Nanobody variants against methionine--tRNA ligase

Target, methionine--tRNA ligase: MERINYEDFKKVNLKIATIRSAINIDKSKNLIKLQIDLGTEERQILAGIKQYYKPEDLVGKQIVVVTNLKPATLMGEKSDGMLLAADIDGEPILLNLDKPVPPGTEVK

Starting nanobody, numbered sequentially along its chain: EVQLVESGGGVVQPGGSLRLSCAASGFTFIDYFMSWVRQAPGKGPEWVSSILDLGDVTYYADSVKGRFTISRDNSKNTLYLQMNSLRPEDTALYYCAREFIIYPGAIDKSSQGTLVTVSS

Predicted complex (target, then binder):
Amino acid sequence: MERINYEDFKKVNLKIATIRSAINIDKSKNLIKLQIDLGTEERQILAGIKQYYKPEDLVGKQIVVVTNLKPATLMGEKSDGMLLAADIDGEPILLNLDKPVPPGTEVK
Amino acid sequence: EVQLVESGGGVVQPGGSLRLSCAASGFTFIDYFMSWVRQAPGKGPEWVSSILDLGDVTYYADSVKGRFTISRDNSKNTLYLQMNSLRPEDTALYYCAREFIIYPGAIDKSSQGTLVTVSS
């Protein structure tokens, strides 16, 4: 197993976001469009979790987001971040907090 | 075990056509976006084309637009690349790739590649 320095880990900015809206993308089996609240800003991300989560069950949920990835554009929609999930054979399982925190709270 | 096995490479004259195929196994094919990437001799990887999970939405690099067509058959777990009007600069090792389900655009798994040579 290759080890990394802490300086490498520090390059990754992780924050808690609150999902404010979620909309299925009809032309994709897997994509949901999320508006997320990071406290000082809101962003849009596209995430491949549609098969496992309904939009109505996502609103209000707090998720862990990588906030410093270069943005992507899919179907003319900007995706500015990546949520983290446990991966069980391709099934994403969202991470929960044991209690709520302010949107934008740093994850270390 | 996730496997991507491509075929259809070969030698063709400029202006010719080739059709690449990529057979997928070991995962639920329809859950994933797929892409083709190529690597010319002595160069880094170059993204060529992507296709969303249902096959209705496609993207192409500017260098291949209008000449290449990506498609997929989800009932056969197979990805295709139709390459028309081939040019010498299209010479490369072509491989298919599965995009990361959480962050589409990033490559999660790729094939070994098939060589396409365009020369007279």

All structures and binding outcomes here are computed predictions, and none was measured.

The first candidate was Y103H. The binder's Tyr103 lay against target Leu69 and Met82 and hydrogen-bonded to the Lys70 backbone. Predicted affinity was lower than for the starting design. No reliable pose emerged, but a smaller, more polar ring probably suited this nonpolar patch less well.

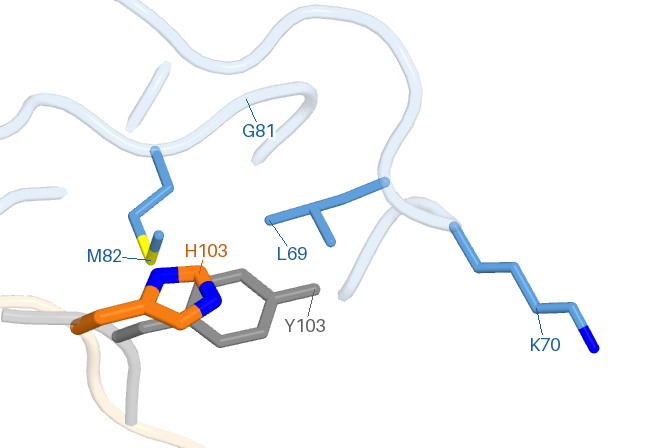
Y103H, with the old side chain in gray, the new one in orange, and target Leu69, Lys70 and Met82 in blue. Each close-up shows one of several predicted models, with close polar atoms joined by dashes; the text goes by what most predictions agree on, which may be fewer bonds.

V57Y enlarged a valine that touched target Lys27 and Met75. Predicted affinity was about the same, so the valine stayed. The tyrosine kept both contacts and added a hydrogen bond to Lys27, perhaps offset by binder Leu54 losing touch with target Ser28.

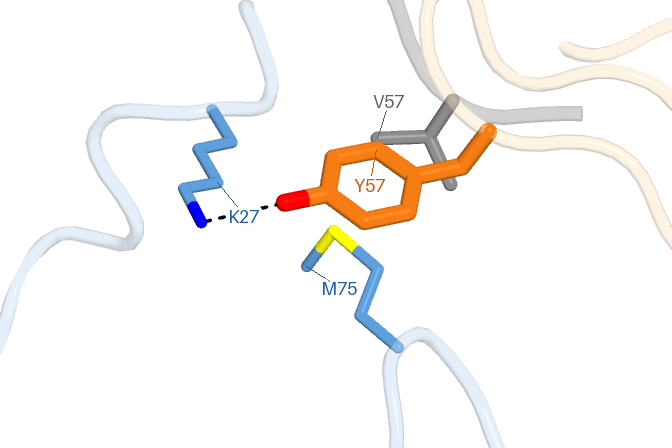
V57Y beside target Lys27 and Met75.

Y32D+L54I replaced a tyrosine that grazed target Asn30 and Gly90 and a leucine resting on Ser28 and Lys29. The pair was expected to hurt. The complex could not be modelled with confidence, leaving no contacts to explain why.

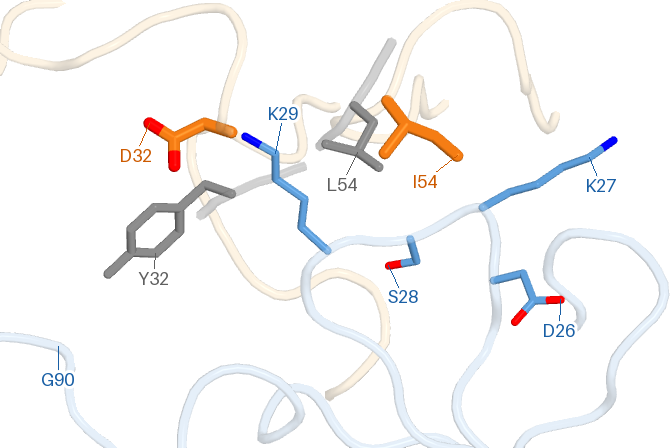
Y32D+L54I with target Ser28, Lys29 and Gly90.

I101K put a charge where the binder's backbone hydrogen-bonded to that of target Gly48. Predicted affinity decreased. The binder's placement was uncertain, and so was the cause, since lysine can make the same backbone bond.

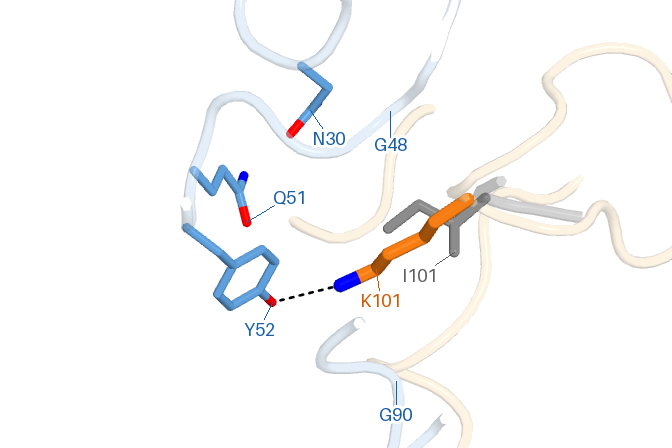
I101K near target Asn30, Gly48 and Gly90.

Y103L+P104I changed the tyrosine on target Leu69 and Met82 along with the proline on Leu74. This candidate was expected to be a weaker binder. It had no dependable pose; losing the flat ring, the proline's restraint on the loop, or both may have been responsible.

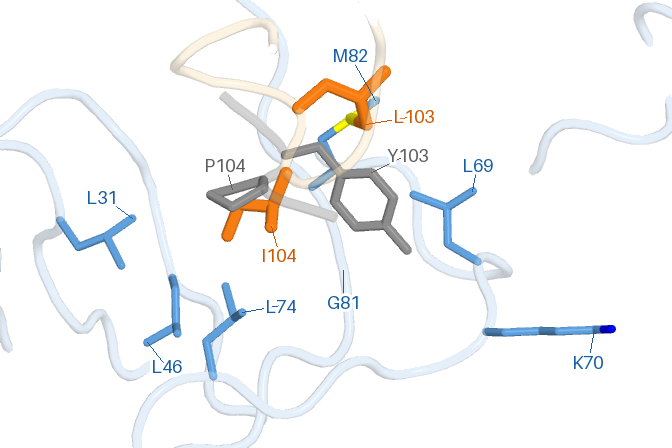
Y103L+P104I with target Leu69, Leu74 and Met82.

I30E+D53Y replaced an isoleucine touching target Lys29 and an aspartate that hydrogen-bonded to the target's Ser28 to Asn30 loop. The predicted effect was negative. No clear binding mode remained, possibly because a bulky ring could not reproduce the aspartate's close polar contacts, though neither change was tried alone.

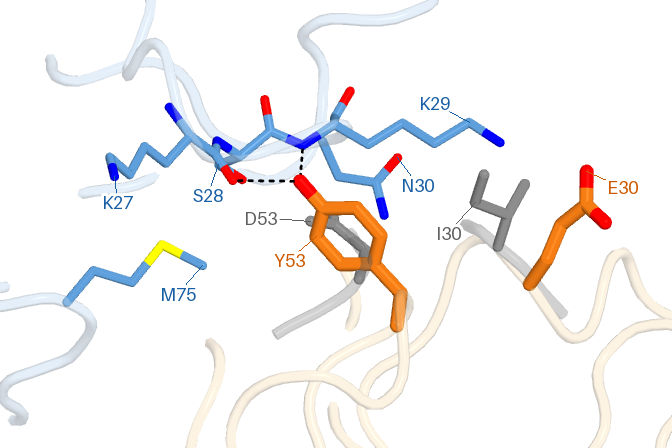
I30E+D53Y at target Ser28, Lys29 and Asn30.

V57W+Y59L altered the valine on target Lys27 and Met75 and a tyrosine that touched Leu74 and bonded to the Met75 backbone. Predicted affinity hardly moved, and the start remained the best design so far. The tryptophan lay against Met75, while the leucine only brushed target Thr73. Either the lost contacts mattered little or the larger ring made up for them.

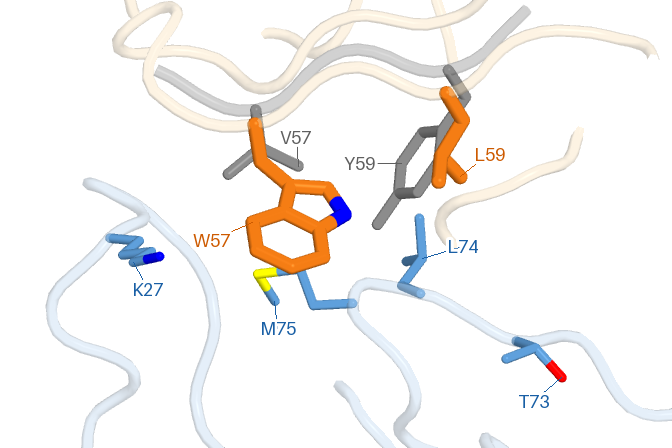
V57W+Y59L with target Lys27, Thr73, Leu74 and Met75.

I30D placed an acid where isoleucine had leaned on target Lys29. Predicted affinity increased, and the change was carried forward. The new aspartate formed a salt bridge with Lys29, which already paired with binder Asp31, so matching the charge was the likely benefit. Elsewhere, binder Ile101 gained contact with target Asn30, and binder Ile102 a backbone hydrogen bond to target Gly48.

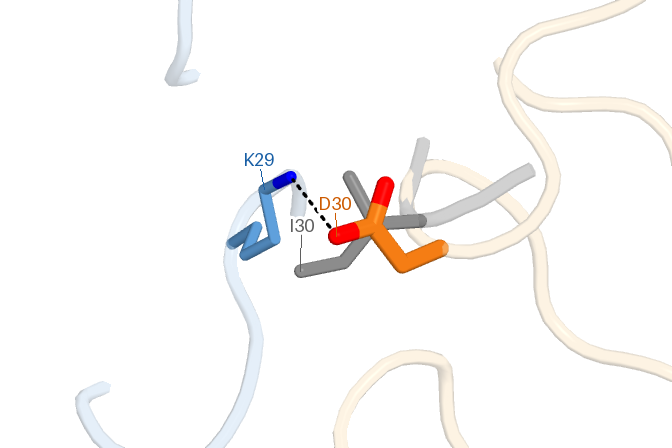
I30D beside target Lys29.

Y32H+F100T changed the tyrosine skimming target Asn30 and Gly90 and a phenylalanine seated on Met82. Predicted affinity was lower than for the best design so far. The threonine made no lasting contact, binder Ile101 lost its backbone bond to target Gly48, and binder Ile102 left target Leu83. The phenylalanine may have helped seat that whole binder loop, although the histidine could share the blame.

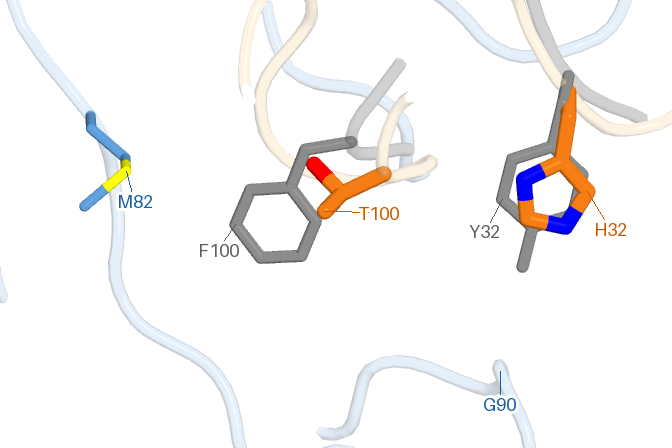
Y32H+F100T with target Met82 and Gly90.

D53N made an amide of the aspartate that bonded to target Ser28 and the Lys29 backbone. Predicted affinity decreased sharply. No trustworthy pose was found. Because asparagine is nearly the same size, the site probably depended on the negative charge or on having both oxygens available to accept hydrogen bonds.

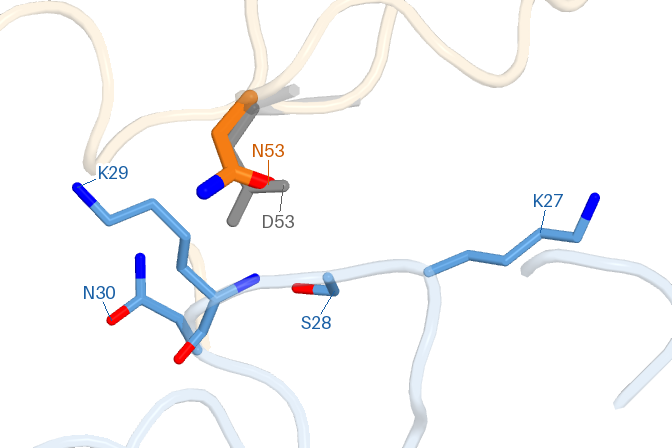
D53N laid onto the earlier design's pose, with target Ser28, Lys29 and Asn30.

I102L+Y103F changed adjacent residues. The isoleucine touched target Leu83 and Pro92 and shared a backbone bond with Gly48; the tyrosine covered Leu69, Gly81 and Met82 and bonded to the Lys70 backbone. The pair was expected to help, and both changes joined I30D in the best design so far. The leucine kept only Leu83, and the phenylalanine covered the same patch without the hydrogen bond. The hydroxyl thus seemed dispensable, but the contacts did not explain the gain or show which change supplied it.

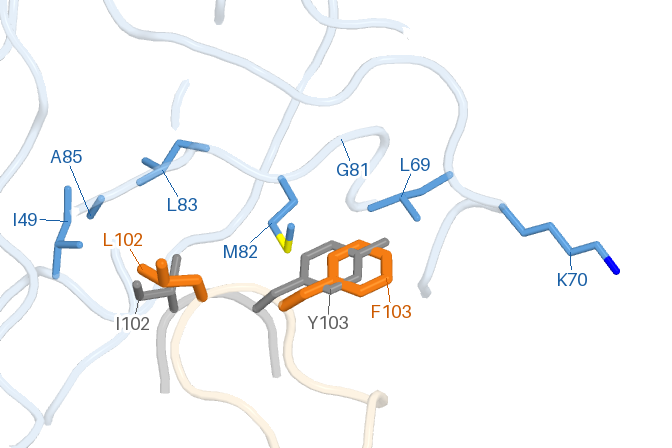
I102L+Y103F with target Leu69, Gly81, Met82 and Leu83.

F33A+F103R removed two rings, the first on target Ser28 and Leu31, the second on Leu69, Gly81 and Met82. The predicted effect was negative. The alanine had no steady contact, while the arginine still lay along Leu69 and Met82 and bonded to the backbone of target Lys70 and Gly81. Those bonds apparently did not repay the lost aromatic packing.

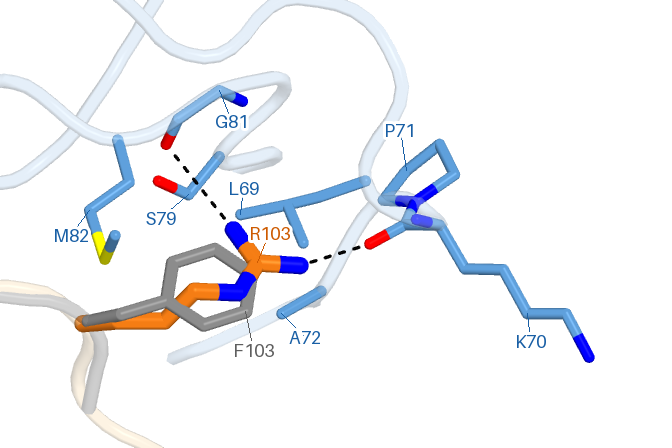
F103R among target Leu69, Lys70, Gly81 and Met82.

L52F+Y59V replaced a leucine on target Met75 and the tyrosine on Leu74 and Met75. Predicted affinity was essentially unchanged, and neither change was kept. The phenylalanine maintained the Met75 contact, while the valine held none, again suggesting that binder Tyr59 was not essential.

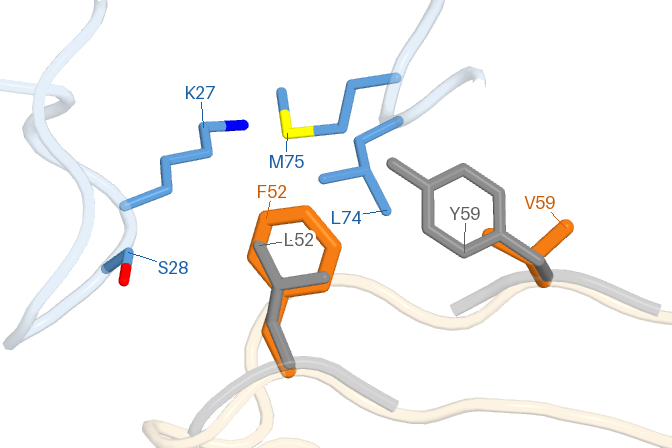
L52F+Y59V near target Leu74 and Met75.

F33L+L54I changed the ring on target Ser28 and Leu31 and the leucine on Ser28 and Lys29. The predicted effect was roughly neutral, so the best design so far stood. The new leucine still reached Leu31 and the isoleucine kept both its neighbors, suggesting that other sizeable nonpolar side chains could serve here. By inference, Y32D was the likelier cause of the earlier loss with Y32D+L54I.

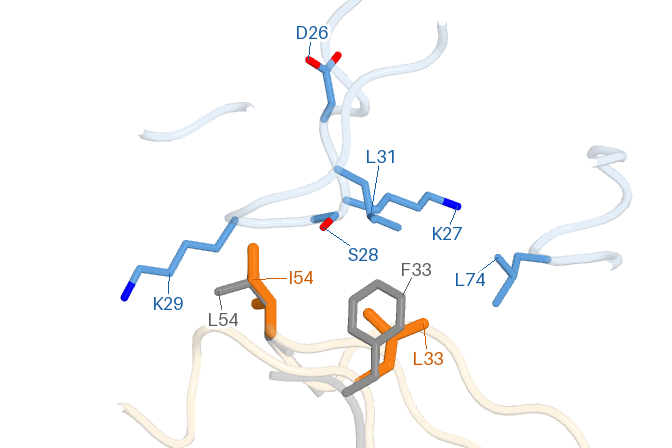
F33L+L54I with target Ser28, Lys29 and Leu31.

L102W enlarged the leucine resting on target Leu83. This candidate was expected to be a much weaker binder. The tryptophan touched target Asp87 and Pro92 instead, probably because it was too large for the space beside Leu83 that had accepted both leucine and isoleucine.

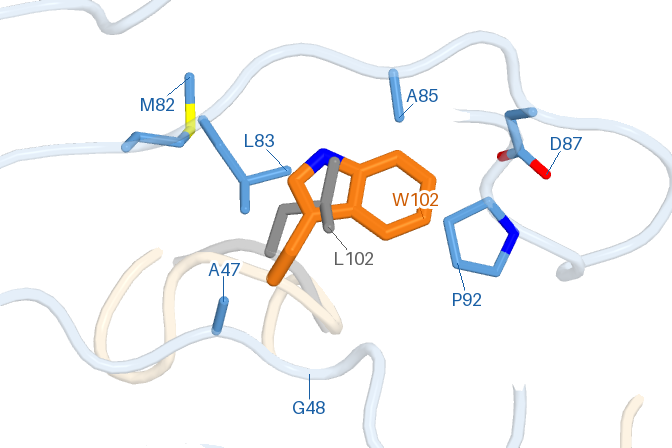
L102W with target Leu83, Asp87 and Pro92.

L52D+L54D put acids in place of one leucine on target Met75 and another on Ser28 and Lys29. Predicted affinity was far lower. Binder Asp52 left Met75 and only grazed target Lys27. Binder Asp54 formed a salt bridge with Lys29, but binder Asp30 and Asp31 lost theirs, and Asp31 also lost its bond to target Gln51. The added acids seemed to compete for an already paired lysine while giving up nonpolar contact.

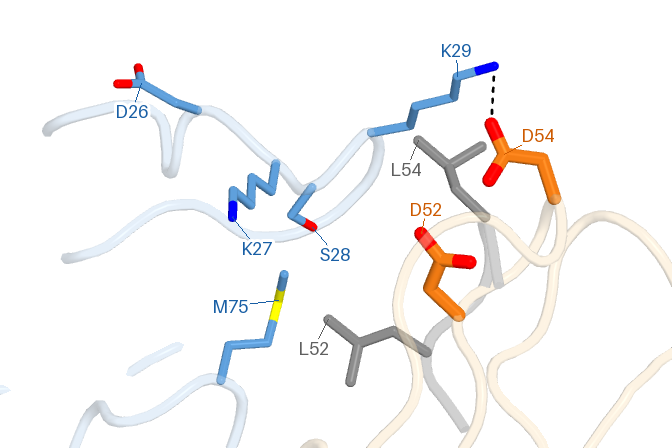
L52D+L54D with target Lys27, Lys29 and Met75.

D53T+L102I replaced the aspartate bonded to the target's Ser28 to Asn30 loop and returned the leucine on target Leu83 to isoleucine. The pair was expected to hurt greatly. The binder could not be placed reliably. Threonine was the likelier cause, since earlier designs had accommodated the isoleucine and D53N alone had been very costly.

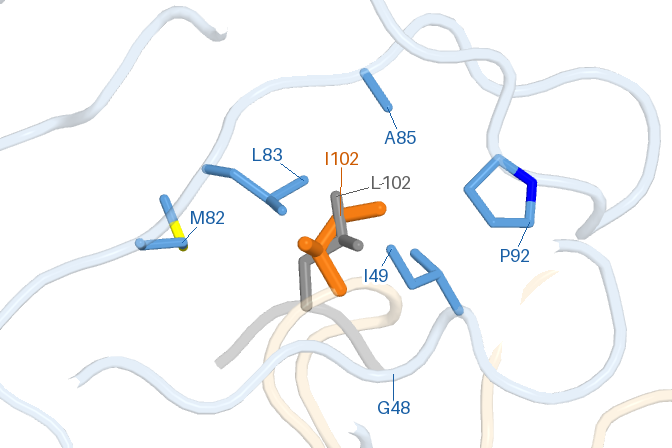
L102I near target Gly48, Leu83 and Pro92.

I101K+A106N changed the isoleucine that touched target Gly48 and bonded to its backbone, plus an alanine with no stable target contact. Predicted affinity was higher, and both changes were kept. The lysine preserved the Gly48 contacts and added a hydrogen bond to the backbone of target Gly90, while the asparagine brushed Ala72. Binder Asp53 also bonded to target Asn30, and binder Leu102 reached target Pro92. Since I101K alone had lowered predicted affinity in the starting design, its effect probably depended on A106N or on the changes adopted in between.

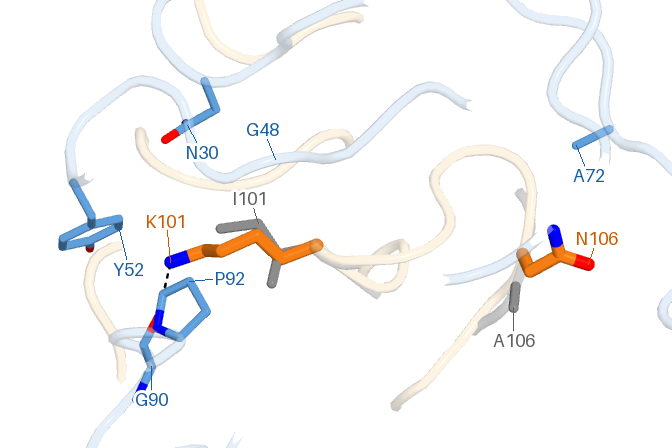
I101K+A106N with target Gly48, Ala72 and Gly90.

The best design overall carried I30D+I101K+I102L+Y103F+A106N. It was expected to be a much stronger binder than the start, with moderate confidence in its modelled interface.

Final sequence: EVQLVESGGGVVQPGGSLRLSCAASGFTFDDYFMSWVRQAPGKGPEWVSSILDLGDVTYYADSVKGRFTISRDNSKNTLYLQMNSLRPEDTALYYCAREFKLFPGNIDKSSQGTLVTVSS

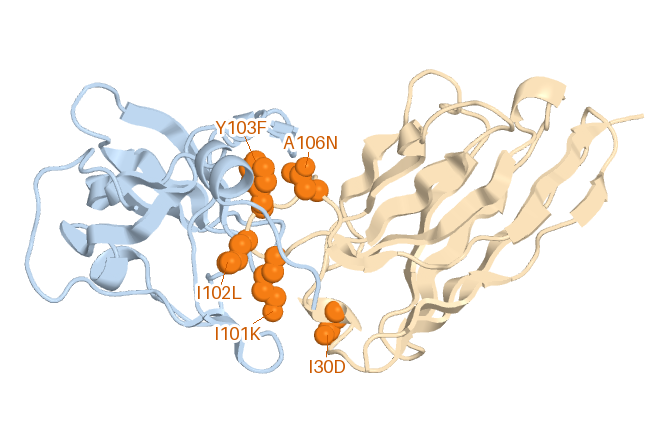
The final complex, with the target in pale blue, the binder in pale orange and side chains that differ from the start as orange spheres.

At the target's Ser28 to Asn30 loop, the predictions favored precisely placed acids: binder Asp30 and Asp31 paired with target Lys29, and binder Asp53 hydrogen-bonded to the loop. Around them, they favored nonpolar side chains at binder positions 33, 52 and 54, with some freedom of shape. Binder positions 57 and 59 tolerated the replacements tried, without gain.

In the binder's long loop, the predictions favored Phe100 on target Met82, an aliphatic residue of leucine's size at 102 on target Leu83, a phenyl ring at 103 over target Leu69 and Met82, and Pro104 on target Leu74. The evidence for positions 100 and 104 came only from paired changes. Binder position 101 supplied a backbone bond to target Gly48, and lysine was favored there only alongside other changes. The predictions argued against replacing binder Asp53, crowding more acids around target Lys29, putting tryptophan at binder position 102, or trading the binder's contacting rings for small or polar side chains.